# Side-chain swaps in a minibinder against FeoA

An arginine projects from a helix of FeoA, a ferrous iron transport protein from an unclassified Butyrivibrio, offering a binder both a positive charge and a long stem to pack against. A tyrosine sits nearby, and neighbouring strands present aliphatic side chains, lysines and backbone polar groups.

Target sequence: MTLTDGEKNGIYLVKELNVEQSIYSKRLKSIGVTGGSHIKVINKKERGGVIIQVEKKQIALCRNVASGIIVEFEKKEYPEVM

The starting design, a 69-residue minibinder, faced this site with its first two helices.

Starting sequence: SEKIREELMSEFFDVLDEVGKEPGKANEAEQNRILDLNDELWDAVMKIDKKAFRRLKRQMKALARKIAQ

The two are predicted to dock like this:
Amino acid sequence: MTLTDGEKNGIYLVKELNVEQSIYSKRLKSIGVTGGSHIKVINKKERGGVIIQVEKKQIALCRNVASGIIVEFEKKEYPEVM
Amino acid sequence: SEKIREELMSEFFDVLDEVGKEPGKANEAEQNRILDLNDELWDAVMKIDKKAFRRLKRQMKALARKIAQ
Repeated sequence: MTLTDGEKNGIYLVKELNVEQSIYSKRLKSIGVTGGSHIKVINKKERGGVIIQVEKKQIALCRNVASGIIVEFEKKEYPEVM
Repeated sequence: SEKIREELMSEFFDVLDEVGKEPGKANEAEQNRILDLNDELWDAVMKIDKKAFRRLKRQMKALARKIAQ
């Protein structure tokens, strides 16, 4: 599955980055989005991009970039309210 | 042409860094707006639409400042 199929509050294991623009791919790797990383989907739009959390950072990804990130579902985790 | 697009991509990443540097401060409405602006900015990058990009960048930077407060 790709990150565009991800559900809000889902935790995903990144399997592969298949992003056409090398500058974008290098950017993702530099912030910790690479094979073997875990990411959380914070919010998404049906026809748009995804906000993910990697470690302590939240990052907006465009739809076409998110579609190039191959992931595997791990679990669902809701943030603490407090 | 392609050099211009690369320059726009660099600016795009700078804007993303600015809006995302304080995670958890953005509320749901702000997150939705980030996603809308992000999609439009990227579209402007791919079309090399400098006018649209500059307008959208201004809006995203204003949002980033609001979130940072």

Every structure and binding outcome here is a prediction from modelling, not a measurement.

## Asn38Leu

The predicted interaction with the target was essentially unaffected by Asn38Leu. On binder helix 2, leucine rested against target Ala60 as asparagine had. Binder Leu16 and Asp39 picked up contacts while Leu35 lost its contact with target Lys44, and the starting design was retained.

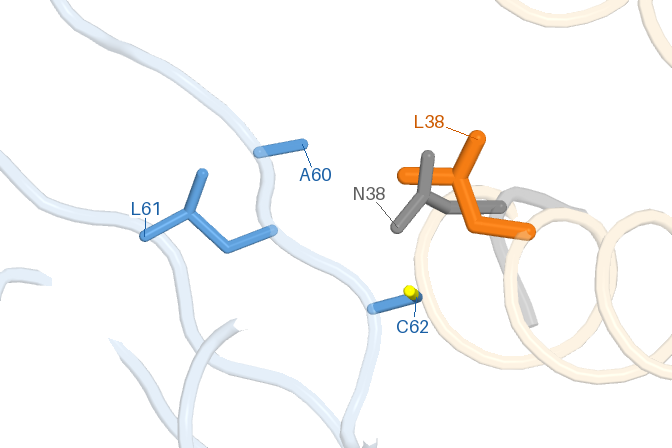
Asn38Leu, with the old side chain in gray, the new one in orange, and target Ala60, Leu61 and Cys62 in blue. In every panel, a dashed line is a polar contact in that particular model; some don't hold up in repeat predictions, and the text doesn't count them.

## Phe12His

Computationally, the mutant carrying Phe12His bound far more favorably than the starting design. Phenylalanine on helix 1 had packed against target Tyr24; histidine kept that packing and added a hydrogen bond. A ring containing nitrogen probably suited a tyrosine, which has both an aromatic face and a hydroxyl. Nearby, binder Met9 reached Tyr24, and Phe13 traded that tyrosine for target Leu28. This mutant became the best design so far.

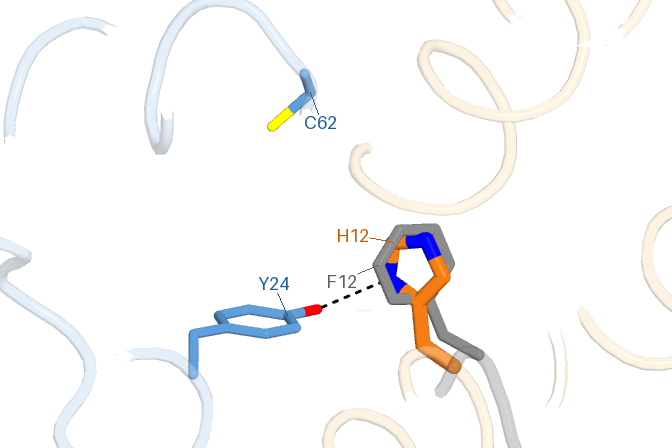
Phe12His with target Tyr24 and Cys62.

## Trp42Phe

The thing to know about Trp42Phe is that it left predicted binding about where it was. Tryptophan on helix 2 lay against target Tyr24, Cys62, Asn64 and Val65. Phenylalanine covered the same residues and also Gln21, suggesting that a smaller ring could serve this patch. The swap was not kept.

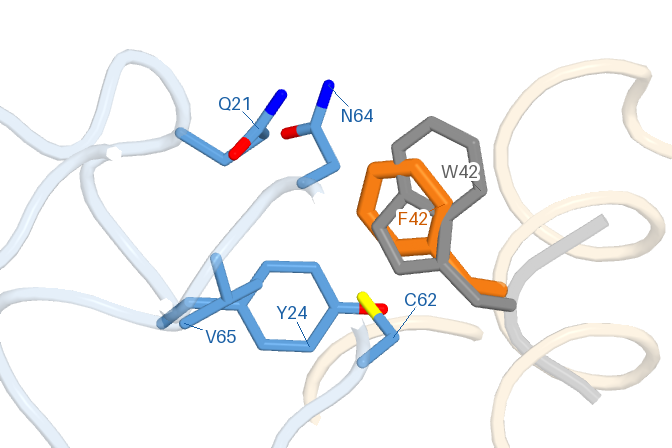
Trp42Phe among target Gln21, Tyr24, Cys62, Asn64 and Val65.

## Gly24Leu

Gly24Leu was annotated as neutral for predicted affinity. Glycine at this helix 1 position only grazed target Gln58, and leucine did no more, so the added hydrophobic bulk apparently found little to cover. Glycine stayed.

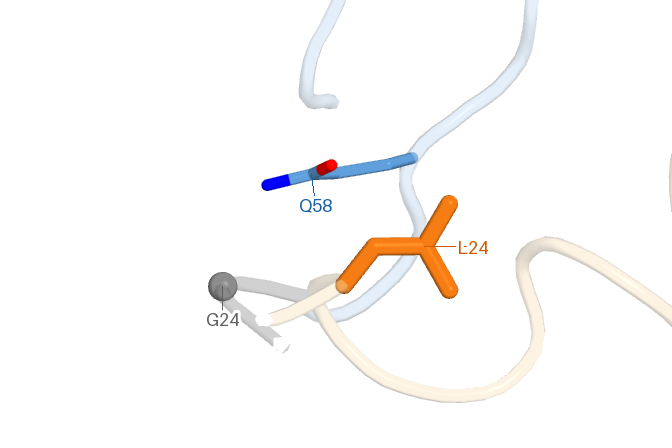
Gly24Leu beside target Gln58.

## Val45Ile

The modelled interaction neither benefited nor suffered appreciably from Val45Ile. Both side chains sat on helix 2 at the fringe of target Tyr24, and the extra carbon made no firmer contact. Contacts elsewhere came and went with little net effect, and valine was retained.

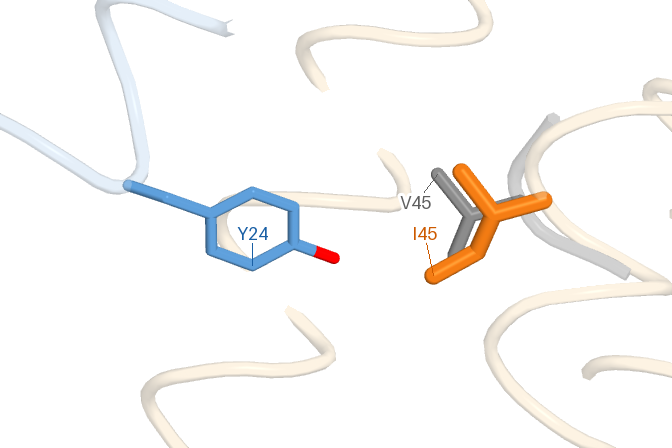
Val45Ile near target Tyr24.

## Pro23Ile

In the computation, the Pro23Ile mutant bound more favorably than the best design so far. Proline on helix 1 had packed only against target Gln58, whereas isoleucine also reached target Ile51 and Ile59. The backbone of binder Gly24 gained a hydrogen bond to Gln58, although that of Gly20 lost one. Covering the aliphatic strand residues plausibly helped, as might relief from proline's backbone constraints. The swap was carried forward with His12.

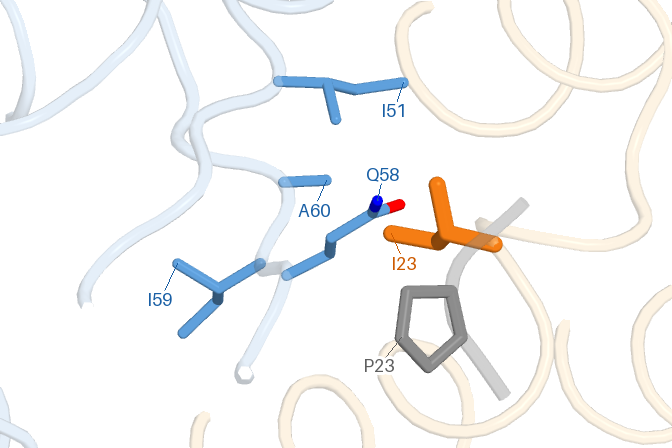
Pro23Ile, with the old binder laid onto the new pose, beside target Ile51, Gln58, Ile59 and Ala60.

## Phe13Asp

The point about Phe13Asp is that it weakened the predicted interaction. From helix 1, phenylalanine had spanned target Tyr24, Arg27, Leu28, Ile31 and Ile59. Aspartate formed a salt bridge with Arg27 and touched target Ile23, but let go of the rest. The new charge pair apparently could not pay for uncovering a largely hydrophobic patch, and Phe13 stayed.

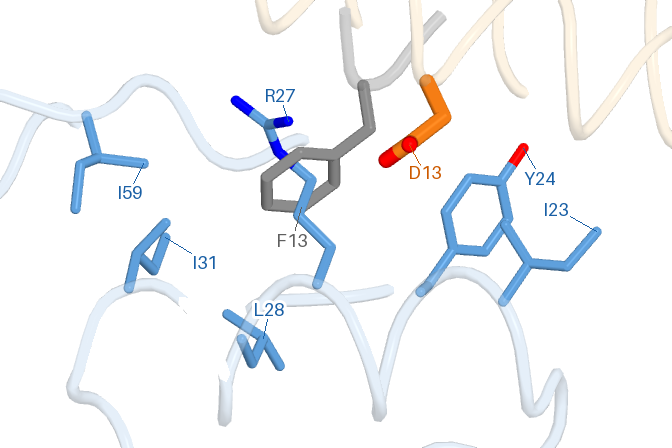
Phe13Asp among target Ile23, Tyr24, Arg27, Leu28, Ile31 and Ile59.

## His12Gln

The prediction for His12Gln was reduced affinity. Histidine had both packed against and hydrogen-bonded to target Tyr24, while glutamine scarcely reached it; binder Asp17 also lost its salt bridge to target Arg27. Together with the phenylalanine comparison, this suggested that the position favored a ring and a polar group in the same side chain. Histidine was kept.

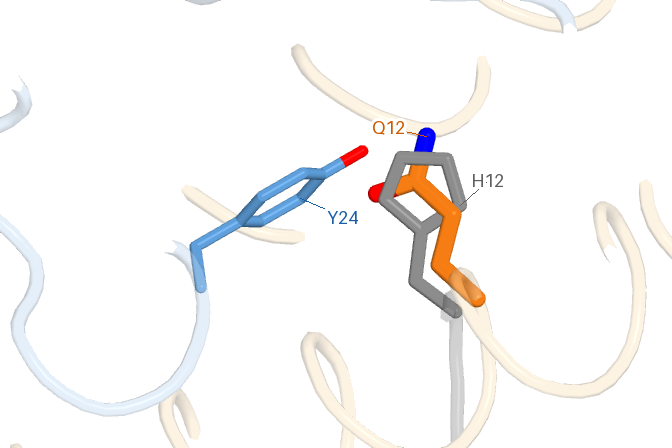
His12Gln beside target Tyr24.

## Asn38Trp

The predicted interaction suffered greatly with Asn38Trp. By this stage, binder Asn38 was hydrogen-bonded to the backbone of target Ala60. Tryptophan kept such a bond and added packing against target Ala60, Leu61 and Cys62, so its own contacts did not explain the drop. Its bulk may have disturbed helix 1, where Phe13 lost target Leu28 and Ile59, and Glu6 lost target Ile23. The mutant was set aside.

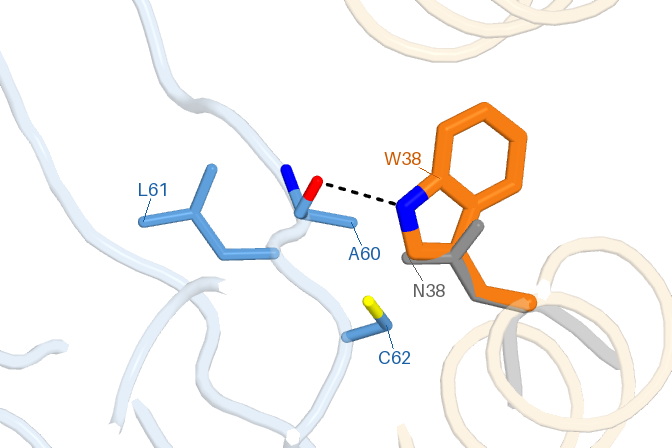
Asn38Trp with target Ala60, Leu61 and Cys62.

## Leu35Glu

Computationally, the Leu35Glu mutant bound less favorably than the best design so far. Leucine on helix 2 had lain across target Lys44, Lys45, Gly49, Val50 and Ile51. Glutamate hydrogen-bonded to target Asn43 and the Lys45 backbone, but packed only against Val50 and Ile51. Those bonds probably fell short of offsetting the lost packing and the cost of stripping water from a carboxylate. Leucine remained.

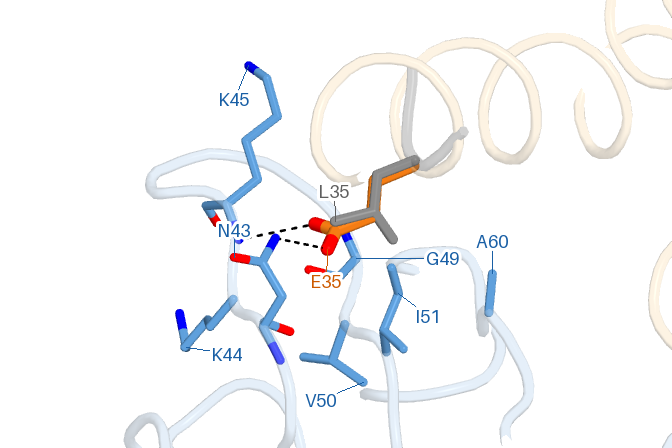
Leu35Glu against target Asn43, Lys44, Lys45, Gly49, Val50 and Ile51.

## Ser10Val

What matters about Ser10Val is that it weakened modelled binding. Serine on helix 1 had only brushed target Ile23 and Arg27, and valine made no lasting contact. The cost may have been indirect, since binder Phe13 slipped off target Leu28 and Ile59, and binder Asp14 lost its salt bridge to Arg27. The swap was dropped.

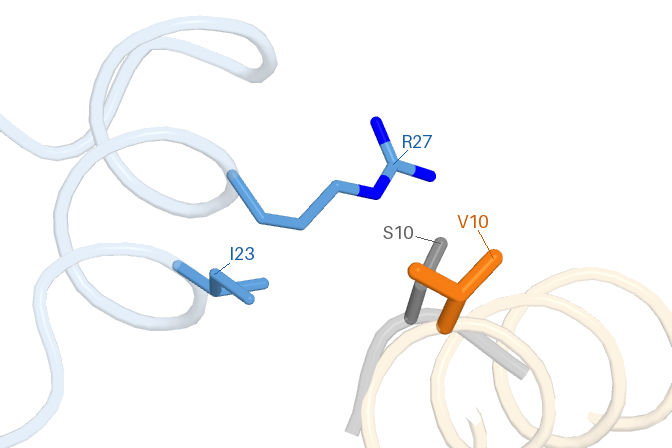
Ser10Val near target Ile23 and Arg27.

## Asp14Phe

Asp14Phe was predicted to be strongly affinity-reducing. Aspartate on helix 1 had paired with the charge of target Arg27, whereas phenylalanine found no stable partner. Binder His12 also lost its packing against target Tyr24, and Phe13 its hold on target Leu28 and Ile59. The salt bridge may therefore have helped seat this stretch of helix. Aspartate was retained.

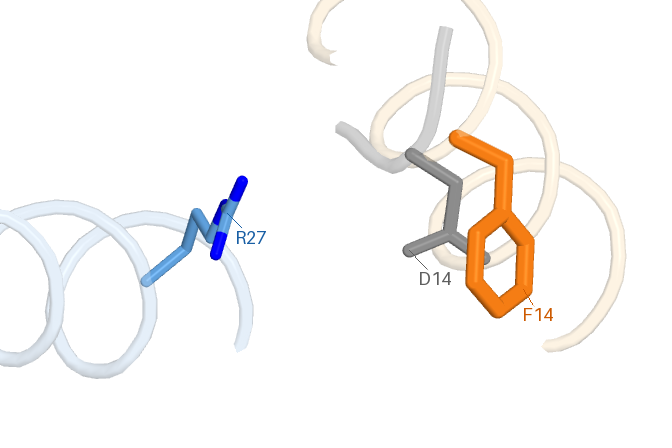
Asp14Phe beside target Arg27.

## Leu35Val

The computed interaction between the target and the Leu35Val mutant suffered badly. Valine still met target Lys45, Gly49 and Ile51 but no longer Lys44 or Val50, and binder Phe13 and Asp14 lost contacts too. Valine is shorter than leucine and less at home in a helix. With glutamate also unfavorable, the position seemed to need leucine's reach as well as its hydrophobicity, and Leu35 stayed.

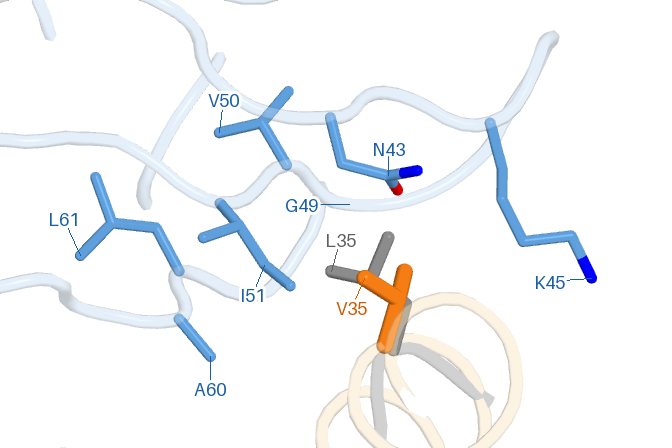
Leu35Val with target Lys45, Gly49, Val50, Ile51 and their neighbours.

## Asp39Glu

As modelled, the binder carrying Asp39Glu bound more favorably than the best design so far. Aspartate on helix 2 had hardly reached target Gly49, Cys62 and Arg63. Glutamate hydrogen-bonded to the backbones of Gly49 and Arg63 and packed against Cys62 and Arg63. Because the charge was unchanged, the extra methylene's reach was the likely benefit. Binder Met46 also met target Gln21, while Trp42 lost a hydrogen bond to target Asn64. The swap was carried forward.

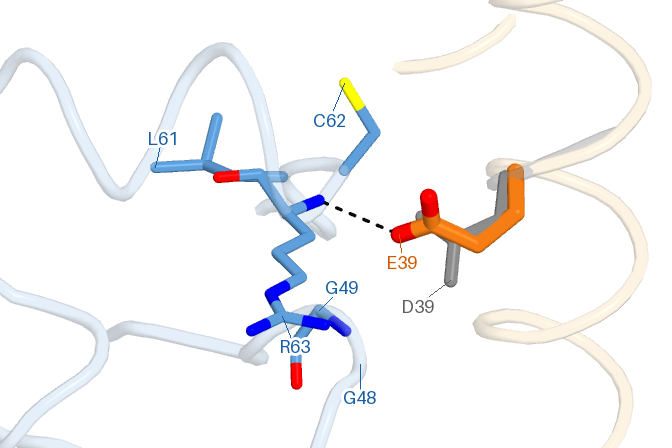
Asp39Glu with target Gly48, Gly49, Leu61, Cys62 and Arg63.

## Phe13Trp

The thing to know about Phe13Trp is that it left the predicted interaction much the same. Tryptophan covered target Arg27, Leu28, Ile31 and Ile59 just as phenylalanine did, though binder Ser10 and Asp17 lost polar contacts with Arg27. The patch appeared to accept either aromatic residue more readily than aspartate. Phenylalanine was kept.

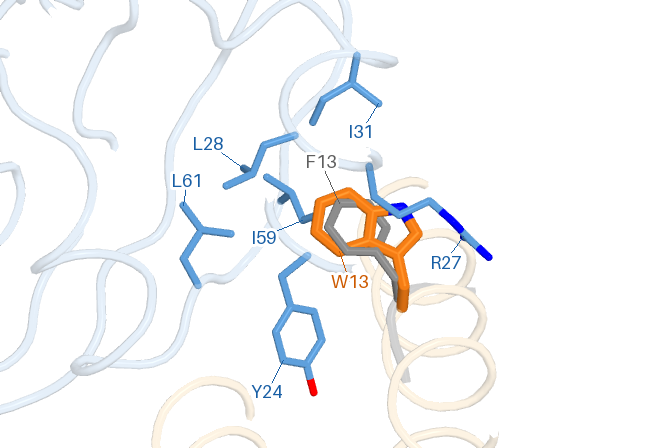
Phe13Trp among target Tyr24, Arg27, Leu28, Ile31, Ile59 and Leu61.

## Ile23Phe

The computed annotation for binder Ile23Phe was affinity-reducing. Phenylalanine held on to target Gln58 and Ile59 but exchanged Ile51 for the smaller Ala60. Proline had also missed target Ile51, which suggested that reaching it was part of isoleucine's advantage over both. The binder kept its isoleucine.

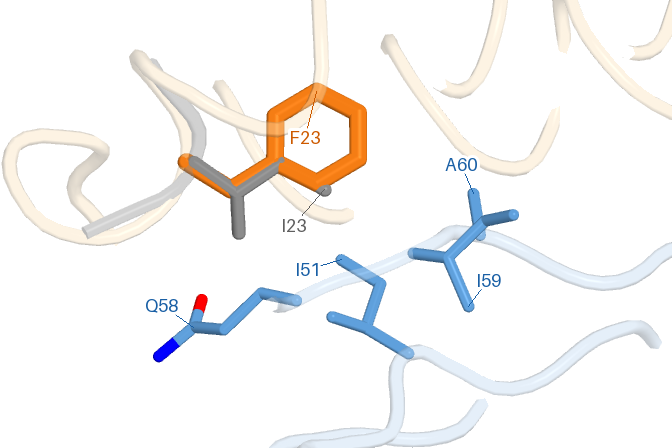
Binder Ile23Phe with target Ile51, Gln58, Ile59 and Ala60.

## Asn38Met

Predicted binding suffered with Asn38Met. Methionine gave up the hydrogen bond to the target's Ala60 backbone and only skimmed Ala60 and Cys62, while binder Phe13, Asp17 and Leu35 each lost contact with a partner. That bond alone could not explain the position, because tryptophan had kept it and fared poorly, and leucine had been neutral in the starting design. Longer or bulkier side chains may have unsettled the surrounding fit. Asparagine stayed.

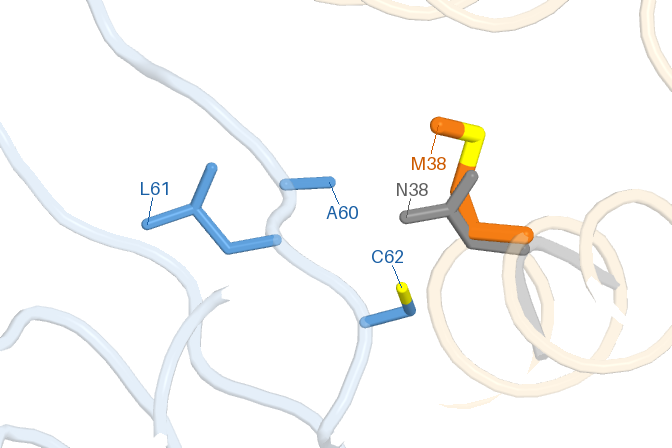
Asn38Met with target Ala60, Leu61 and Cys62.

## Trp42Phe alongside Pro23Ile and Asp39Glu

Computationally, the Trp42Phe mutant made in this later background bound comparably to the best design so far. Phenylalanine again preserved tryptophan's packing against target Tyr24, Cys62, Asn64 and Val65 and added Gln21, supporting the idea that either ring sufficed. Tryptophan remained.

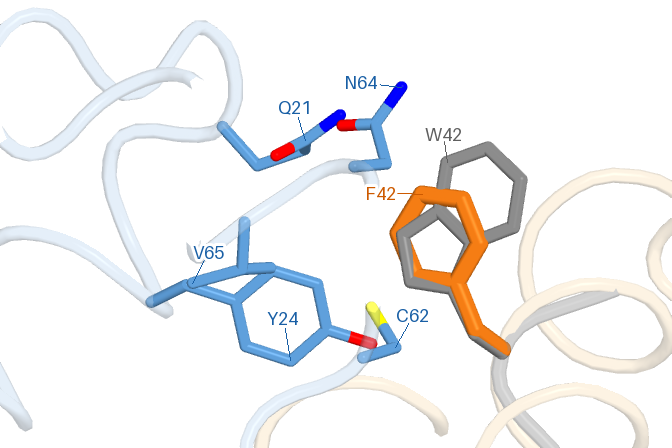
Trp42Phe with target Gln21, Tyr24, Cys62, Asn64 and Val65.

## Asn32Asp

The point about Asn32Asp is that it made little difference to predicted binding. Asparagine on helix 2 had leaned on target Lys45. Despite its complementary charge, aspartate formed no salt bridge there and only grazed Lys45 and target Asn43. Binder Glu28 gained a salt bridge to target Lys8, but the swap was not adopted.

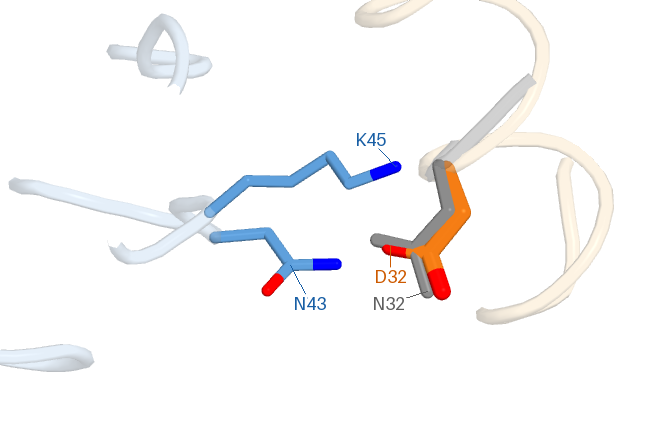
Asn32Asp near target Asn43 and Lys45.

## Phe12His, Pro23Ile and Asp39Glu together

The best design overall carried these three swaps. It was predicted to bind far better than the starting design, and its interface was modelled with confidence.

Final sequence: SEKIREELMSEHFDVLDEVGKEIGKANEAEQNRILDLNEELWDAVMKIDKKAFRRLKRQMKALARKIAQ

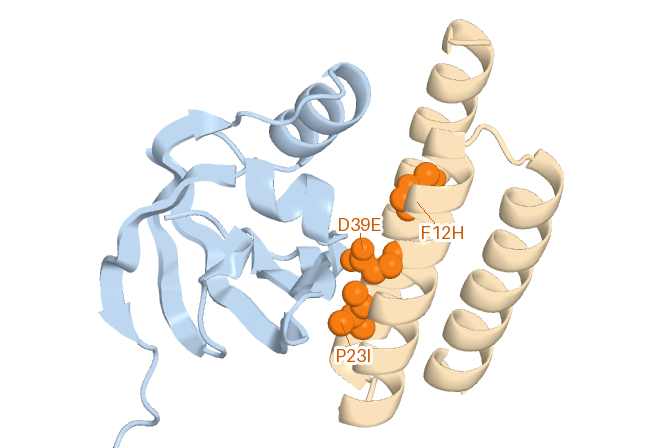
The final complex, with the target in pale blue, the binder in pale orange, and the side chains from Phe12His, Pro23Ile and Asp39Glu as orange spheres.

## What FeoA wants from a binder

On binder helix 1, the predictions favored histidine at 12 to pack against and hydrogen-bond with target Tyr24, an aromatic ring at 13 over target Leu28, Ile31 and Ile59, and aspartate at 14 to pair with target Arg27. At binder position 23, they favored isoleucine reaching target Ile51 and Ile59.

On helix 2, they favored leucine at 35 across the target's strands and glutamate at 39, long enough to reach the backbones of target Gly49 and Arg63. Position 42 accepted tryptophan or phenylalanine, and the swaps tried at peripheral binder positions 24, 32 and 45 changed little.

The predictions disfavored acids at the hydrophobic anchors 13 and 35, valine at 10 or 35, glutamine at 12, phenylalanine at 14 or 23, and methionine or tryptophan at 38. Several of these mutants loosened binder Phe13 from elsewhere in the interface, so the models argued against gaining a local contact at the expense of that ring's packing.